Reshaping a minibinder for the lipoprotein VirB7

The target is VirB7, a putative type IV secretion system lipoprotein from an unclassified member of the Alteromonadaceae.

Target sequence: MKKLIFAAVAALFVSSCSTVPKISSETTAEPGREGFYAVTNLQQFASAQIKNADVFQKYTKVIYSELNVADIEIDKSRLSRSNDYWELKDKDVTAAQRMFVEQLNKYYQKERNLSRVSDAQENTLKVEVALTKYRPNAPRDDSRGRGAGEMYFTEGAGRLYMVTQVSDAQSGELLAVFEDDRELGSTWEKDSQTNNTRRFKQGLYTWIQRIDNAIAQLR

The starting minibinder, 87 residues long: SKLLDLFKKGGLDKKDFYQFLKKRLEFLKERKKKNGGKSESDDFRIELIKQLLKNPEMFDRFYKSYKRNPKKVYKILFGNDDDDDDD

Backbone model:
């Protein structure tokens, strides 16, 4: 009787272990990530790899690098016409970088797991988010992408892909790499610059939150 | 109506949902004609439904959205004019 009661209580406390990261016992051989360990159950990232479990306990602070969009690929495979227009312009890169800062400010205006700082300090992580691919669901909402009066409707703007590198801010030592992809938006609406800007901001905010929570789970 | 209650609960299968869209399109076209083309929201819905009926891949994705969240899809198709039920 005492063992059954104790086991039931222990099972209750363990029943939420689905949120516990699972770290591989073997290192990866992936180029550029040799000696890292794969991690599953980490904030729904499609891929996560870490140097080792013990490295994150000391970190209390974070600096974010500028959003890296320099090498983003545009995948036009979802566009319905073979010559549908979609190009990324310099002003789009600048706008995306500004929106990333806006979402960082919005997220970190409250007390979070890490404290955002402006310069490299002891126990500070440096986080670089790179957008590596975008697969739009509709041609670009401008005069090059659409004729006058043309309307497109999408459940999301497109699929956005990212790689996040986490390093020690002073030494530059790489400590983690997170990879993910997500649809920008979750409801059918007019595919427009205004709606897609909102969808993009929401996607960035979610990744910022997941990165902060992922570090907390690893500490 | 009972049909609208079933719709809001996600109860239409793919075939019935397609027929529902066809009837909705006919209704919206007729309302636009009677109103002299005064509603931009009706123009939005007419064009959306025309594209759904013409593009099977788009229709399939929209139907999946209906099954996930039928009330959200109802709002897309009917908006704020819940009083346009003429049953």
């Amino acid at each position: 009787m005492k063992k059954l009661i104790f086991a039931a209580v222990a099972a209750l406390f363990v029943s939420s272990c689905s949120t516990v990261p699972k770290i591989s016992s073997e290192t990866t051989a992936e180029p550029g990530r040799e000696g890292f360990y794969a991690v599953t159950n980490l904030q729904q990232f499609a891929s996560a790899q870490i140097k080792n479990a013990d490295v994150f306990q000391k970190y209390t602070k974070v600096i974010y690098s500028e959003l890296n969009v320099a090498d983003i690929e545009i995948d036009k495979s979802r566009l319905s016409r073979s010559n549908d227009y979609w190009e990324l312009k310099d002003k789009d890169v600048t706008a995306a970088q500004r929106m990333f800062v806006e979402q960082l400010n919005k997220y970190y205006q409250k007390e979070r797991n890490l404290s955002r700082v402006s310069d490299a300090q002891e126990n500070t992580l440096k986080v670089e988010v790179a957008l590596t691919k975008y697969r739009p669901n509709a041609p670009r909402d401008d005069s090059r992408g659409r004729g006058a009066g043309e309307m497109y409707f999408t459940e999301g703007a497109g699929r956005l892909y990212m790689v996040t590198q986490v390093s020690d801010a002073q030494s530059g030592e790489l400590l983690a790499v997170f990879e993910d992809d997500r649809e920008l938006g979750s409801t059918w609406e007019k595919d427009s610059q205004t709606n897609n800007t909102r969808r993009f901001k929401q996607g960035l905010y979610t990744w910022i939150q997941r990165i902060d929570n992922a570090i907390a789970q690893l500490r | 109506s009972k049909l609208l209650d079933l719709f809001k609960k996600g109860g239409l299968d793919k075939k019935d949902f397609y027929q529902f869209l066809k009837k909705r399109l006919e209704f919206l076209k007729e309302r636009k004609k009677k109103n002299g083309g005064k509603s931009e929201s009706d123009d939005f819905r007419i064009e959306l439904i025309k594209q759904l009926l013409k593009n099977p891949e788009m229709f399939d994705r929209f139907y999946k959205s209906y099954k996930r969240n039928p009330k959200k899809v109802y709002k897309i198709l009917f908006g704020n004019d819940d009083d346009d039920d003429d049953d």

The site lies on target loops that present two aromatic side chains, Phe153 and Trp188, and the acidic Glu155. At the start, the binder's third helix rests against Phe153, while its fourth and fifth meet Trp188. None of these binders has been made or tested; all structures and binding effects are computed. Each design is built from and compared with the best one so far, called the reference.

1. What is the predicted effect of changing Glu47 to Trp? It is very unfavourable. In the reference, this helix 3 glutamate lies against the target's Phe153. With tryptophan, the binder cannot be placed reliably on the target, which may mean the large ring has too little room.

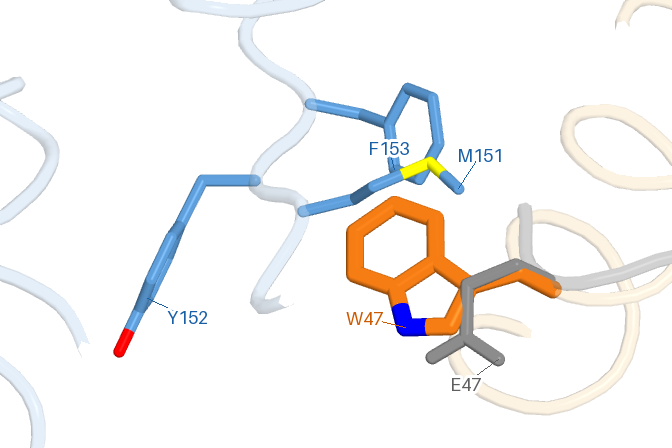
Binder Glu47 (gray) to Trp (orange), overlaid on the reference pose, with target Met151, Tyr152 and Phe153 in blue. The close-ups each come from a single predicted structure, whose polar contacts are dashed; the text goes by what most predictions agree on, which may be fewer bonds.

2. Suppose Phe62 becomes Tyr: would the binder be a poorer one? Yes, it is predicted to be poorer. Phe62, on helix 4, touches the target's Trp188, while the tyrosine version has no dependable bound structure. The only addition is a hydroxyl, which could be costly to bury without a hydrogen-bond partner.

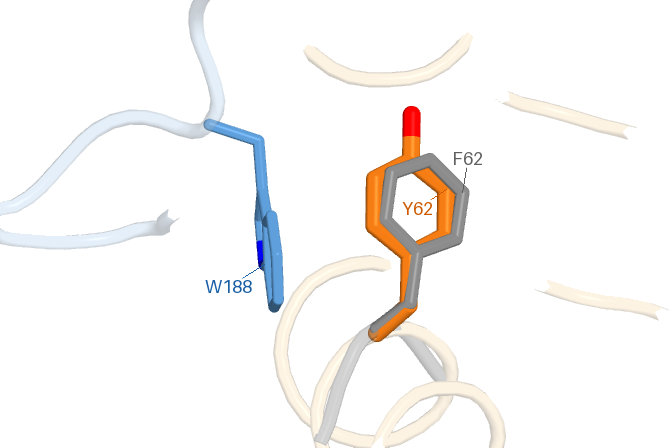
Binder Phe62 to Tyr, beside target Trp188.

3. Is binding tighter or looser after changing Met58 to Gln? Much tighter, the prediction says. The helix 4 methionine leans on the target's Trp188, whereas glutamine meets target Tyr152 and hydrogen-bonds to the backbone of Phe153. An amide probably suits the exposed backbone of this loop. The binder's Arg61 also gains hydrogen bonds to the target backbone at Arg78 and Asn137, and its Gln51 reaches target Met151. This design becomes the reference.

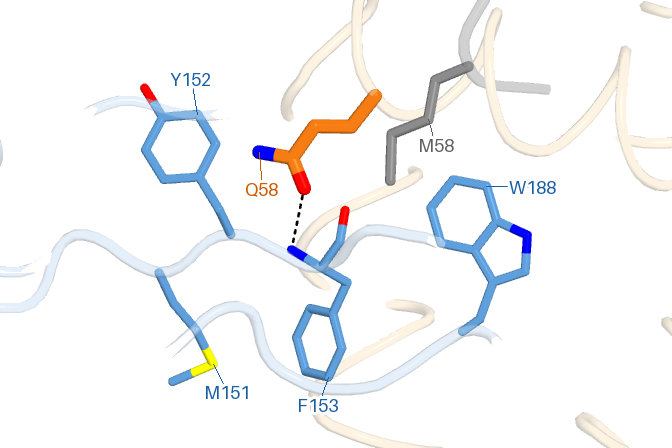
Binder Met58 to Gln, with target Met151, Tyr152, Phe153 and Trp188.

4. Does combining Glu47 to His, Leu48 to Tyr and Arg68 to Glu improve binding? No, predicted binding is far worse. The original residues at 47 and 48 touch the target's Phe153, and Arg68 forms a salt bridge with target Glu155. Reversing that charge could cause repulsion, but the new complex is uncertain and no single substitution can be blamed.

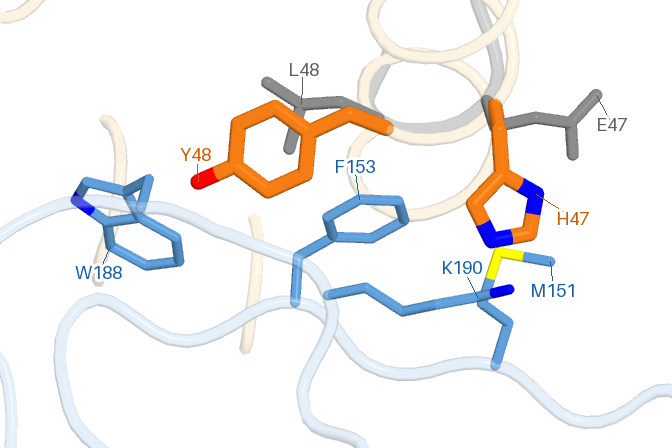
Binder Glu47 to His and Leu48 to Tyr, overlaid on the reference pose, with target Met151, Phe153, Trp188 and Lys190.

5. How do Glu47 to Phe, Gln51 to Gly and Glu57 to Asn together affect binding? Modelled binding suffers badly. In the reference, Glu47 and Gln51 touch target Phe153, Gln51 also meets target Met151, and Glu57 hydrogen-bonds to target Ser80. No clear binding arrangement emerges afterwards. Glycine removes a side chain and tends to weaken helices, though its share of the loss is unknown.

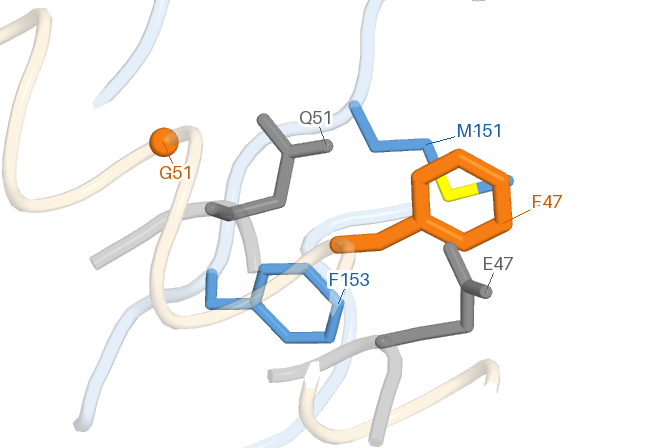
Binder Glu47 to Phe and Gln51 to Gly, near target Met151 and Phe153.

6. Would changing Phe62 to Met make this a poorer binder? Yes, a much poorer one by prediction. Both side chains touch the target's Trp188, so the contacts alone do not explain the drop. A flexible methionine may support the tryptophan less well than a rigid phenyl ring does.

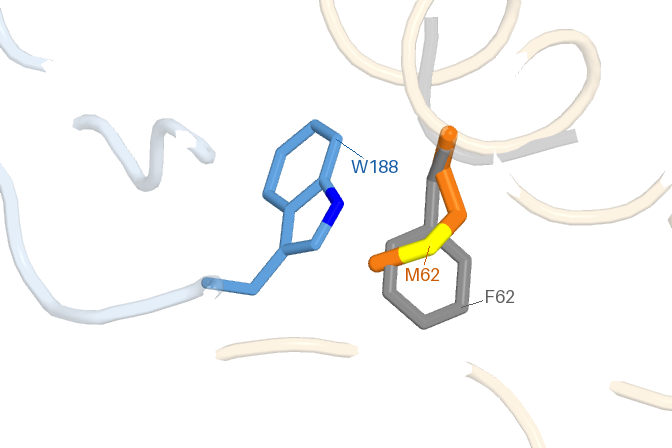
Binder Phe62 to Met, next to target Trp188.

7. Is binding tighter or looser with Glu47 changed to Asp? Neither, really, in the prediction. The shorter acid only grazes the target's Phe153, while the binder's Glu57 settles against target Ser80. The full reach of glutamate seems dispensable at position 47, but the reference keeps it.

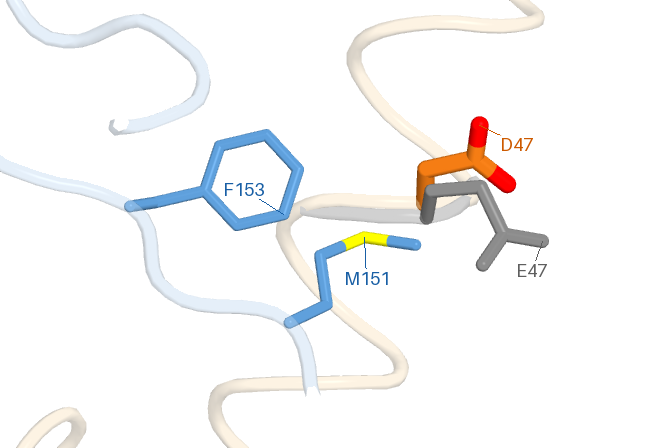
Binder Glu47 to Asp, with target Met151 and Phe153.

8. Does changing Glu57 to Met improve binding? No, the computed effect is roughly neutral. This helix 4 position trades a hydrogen bond to the target's Ser80 for packing against both Ser80 and Tyr152. The two kinds of contact may be worth about the same, and Glu57 stays.

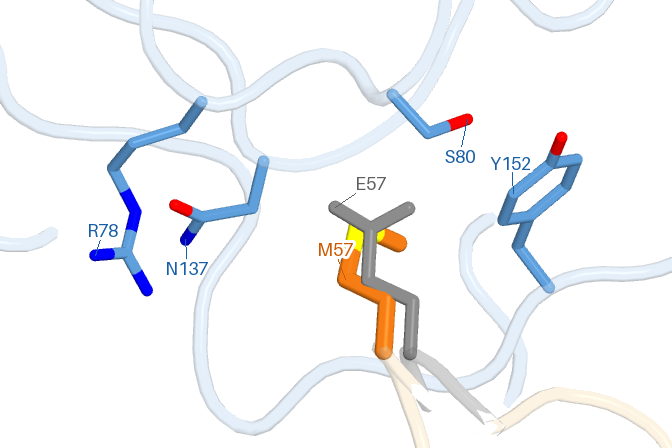
Binder Glu57 to Met, among target Arg78, Ser80, Asn137 and Tyr152.

9. What does changing Arg61 to Ser do to binding? Predicted binding suffers. From helix 4, arginine hydrogen-bonds to the target backbone at Arg78 and Asn137, whereas the short serine touches target Trp188 instead. Those bonds apparently outweigh any repulsion between the binder's arginine and the target's nearby Arg78.

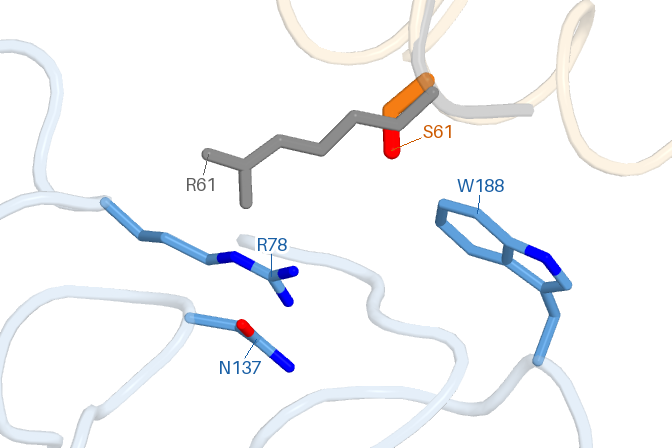
Binder Arg61 to Ser, with target Arg78, Asn137 and Trp188.

10. If Phe44 becomes His, is the binder poorer for it? Yes, it is expected to be far poorer. Phe44, on helix 3, rests against the target's Phe153 and Glu189, but the smaller, more polar histidine makes no lasting contact. A new salt bridge between binder Glu47 and target Lys190 does not appear to compensate.

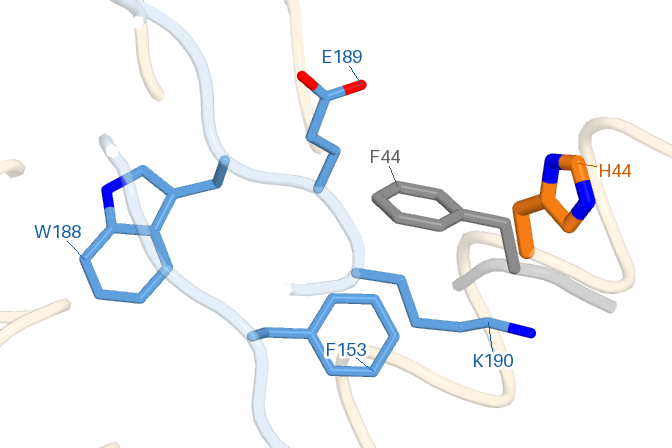
Binder Phe44 to His, with target Phe153, Trp188, Glu189 and Lys190.

11. Does changing Phe44 to Leu tighten or loosen binding? It loosens predicted binding greatly. Leucine only brushes the target's Phe153. Elsewhere, binder Gln51 loses target Met151, and binder Gln58 loses both its contact with target Tyr152 and its bond to the Phe153 backbone. Hydrophobicity alone seems insufficient here; the phenyl ring may help seat this whole loop.

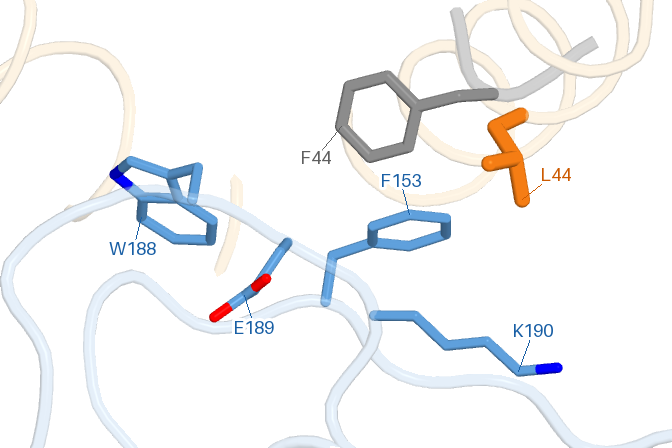
Binder Phe44 to Leu, with target Phe153, Trp188, Glu189 and Lys190.

12. Is binding improved by changing Lys67 to Met? No, it is predicted to stay about the same. Neither residue at this helix 4 position keeps in touch with the target, which probably explains the tolerance. Binder Glu57 gains packing against target Ser80, but the substitution is not kept.

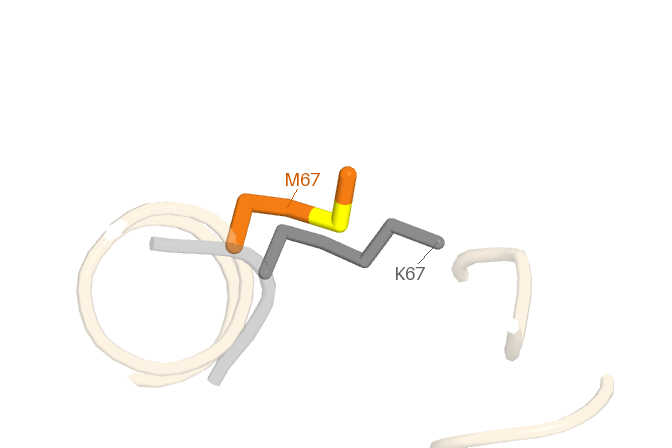
Binder Lys67 to Met, with no target residue near enough to show.

13. What is the joint effect of Leu48 to Phe, Phe62 to Gln and Ser65 to Glu? It is strongly unfavourable for computed binding. In the reference, Leu48 touches target Phe153, while Phe62 and Ser65 touch target Trp188, the serine also through a hydrogen bond. The variant's placement is too uncertain to read new contacts from, and the three effects cannot be separated.

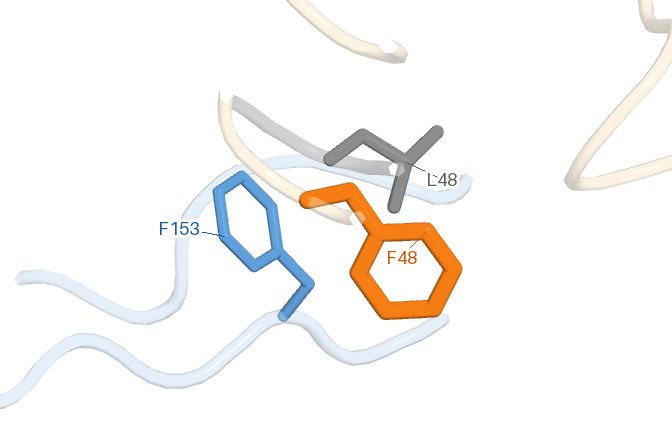
Binder Leu48 to Phe, beside target Phe153.

14. Suppose Gln51 becomes Thr: would that give a poorer binder? No, a better one is predicted. On helix 3, threonine keeps the contact with target Phe153 and gives up target Met151, while binder Glu57 adds packing against target Ser80. The contacts offer no clear explanation, though a compact side chain may lose less freedom on binding. This is the new reference.

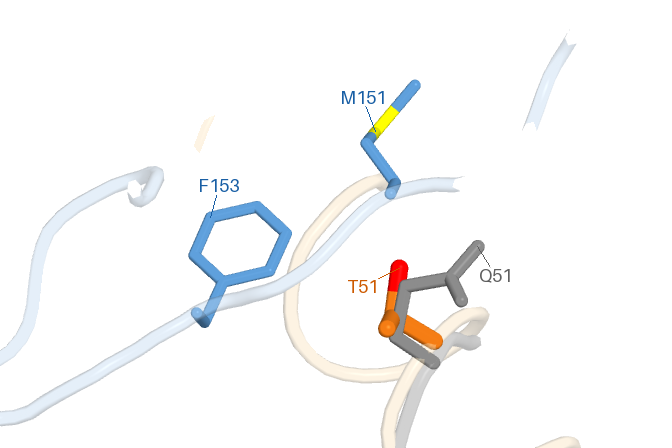
Binder Gln51 to Thr, with target Met151 and Phe153.

15. Is binding tighter or looser after Glu57 to Gln, Ser65 to Glu and Ile76 to Met? Far looser, as modelled. Positions 57 and 76 keep their respective contacts with target Ser80 and Trp188. Glu65 still touches Trp188, but loses serine's hydrogen bond and puts a negative charge near target Glu155. Binder Lys72 also loses its bond to the backbone of target Ser186. Repulsion is a plausible cause, although Glu65 is never tried alone.

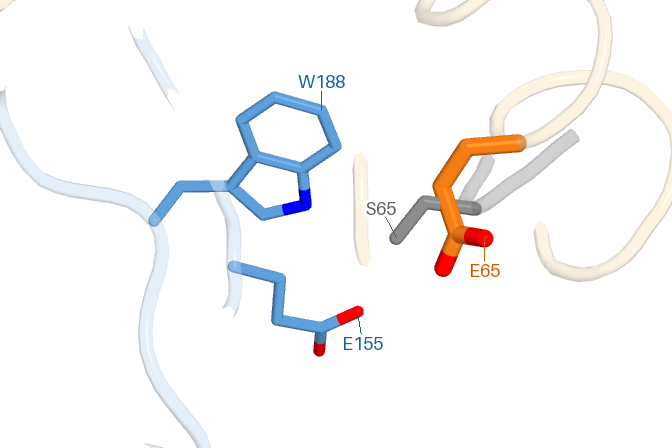
Binder Ser65 to Glu, with target Glu155 and Trp188.

16. Does changing Phe62 to Trp improve binding? No, it makes predicted binding much worse. Phenylalanine sits against the target's Trp188, but the larger ring yields no trustworthy complex. Together with the tyrosine and methionine results, this suggests a position sensitive to both shape and polarity.

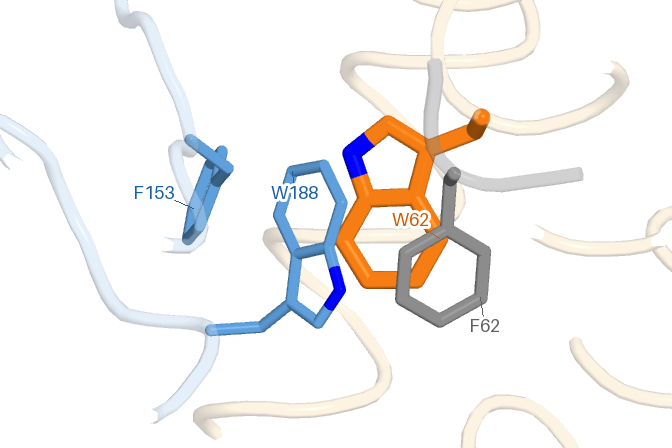
Binder Phe62 to Trp, with target Phe153 and Trp188.

17. How does binding respond to Leu48 to Phe, Ile76 to Thr and Asp83 to Glu? Favourably: predicted binding improves. Where leucine touches only target Phe153, Phe48 reaches both Phe153 and Trp188. Position 76, on helix 5, stays against Trp188, and loop position 83 has no stable target contact before or after. Bridging the two aromatic residues is an appealing explanation, but the gain belongs to the set, and all three substitutions enter the reference.

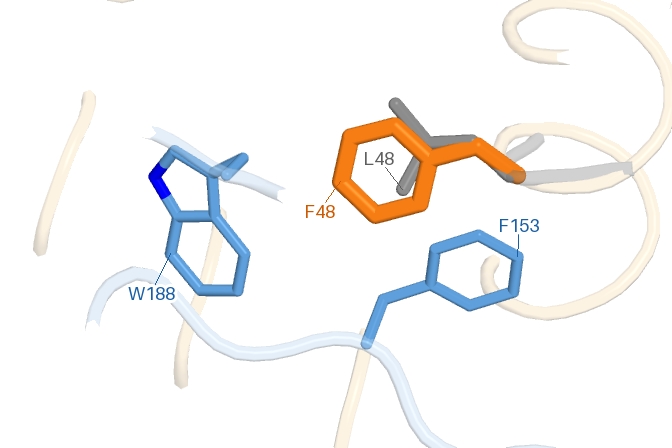
Binder Leu48 to Phe, with target Phe153 and Trp188.

18. Would changing Phe27 to Ala leave a poorer binder? No, it is predicted to be about as good as before. This helix 2 position makes no consistent contact with the target as either residue, so the ring seems to matter little to the interface. The reference retains Phe27.

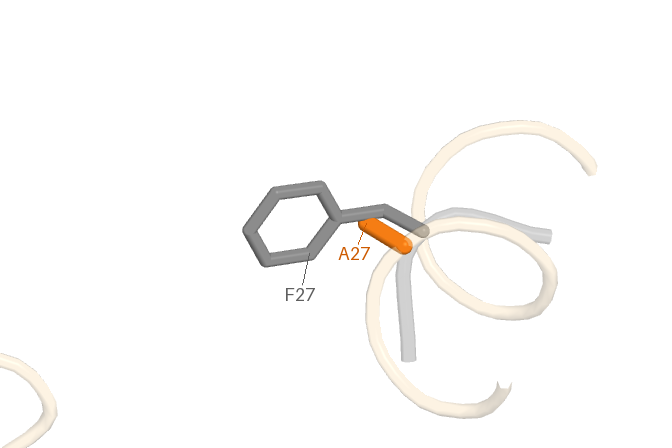
Binder Phe27 to Ala, with no target residue close enough to draw.

The best design overall is design 17, which is predicted to bind far better than the start and has a confidently modelled interface. It carries Leu48 to Phe, Gln51 to Thr, Met58 to Gln, Ile76 to Thr and Asp83 to Glu.

Final sequence: SKLLDLFKKGGLDKKDFYQFLKKRLEFLKERKKKNGGKSESDDFRIEFIKTLLKNPEQFDRFYKSYKRNPKKVYKTLFGNDDEDDDD

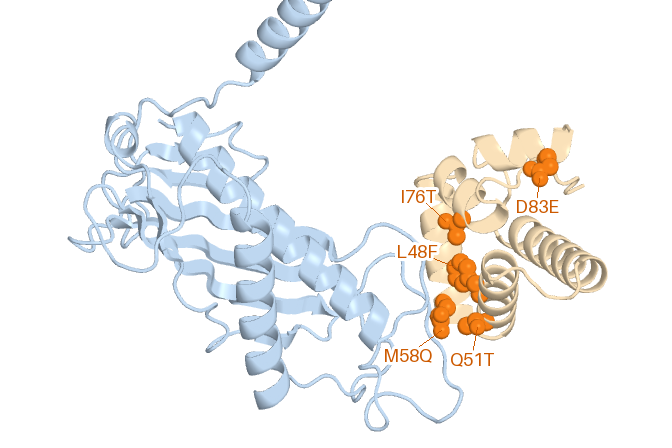
The final complex, with the target in pale blue, the binder in pale orange and the substituted side chains as orange spheres.

The predictions favor a binder that fits phenyl rings around the target's Phe153 and Trp188: Phe44 against the first, Phe62 against the second and Phe48 touching both. Smaller binder residues complete this surface, with Thr51 beside Phe153, and Thr76 and a hydrogen-bonding Ser65 beside Trp188. Phe48 and Thr76 are supported only as part of a group.

Around that core, the predictions favor polar side chains that reach the backbone of the target's loops. Binder Gln58 bonds to Met151 and Phe153 in the final model, and binder Arg61 to Arg78 and Asn137. The binder's positively charged Arg68 and Lys72 pair with target Glu155. There is some latitude at binder position 57, which accepts methionine, and at 47, which accepts either acid.

The predictions argue against replacing the binder's Phe44 or Phe62, even with similar residues, and against shortening Arg61 or putting a bulky ring at 47. Acids at binder positions 65 and 68, close to target Glu155, also look best avoided, though that evidence comes only from combined substitutions.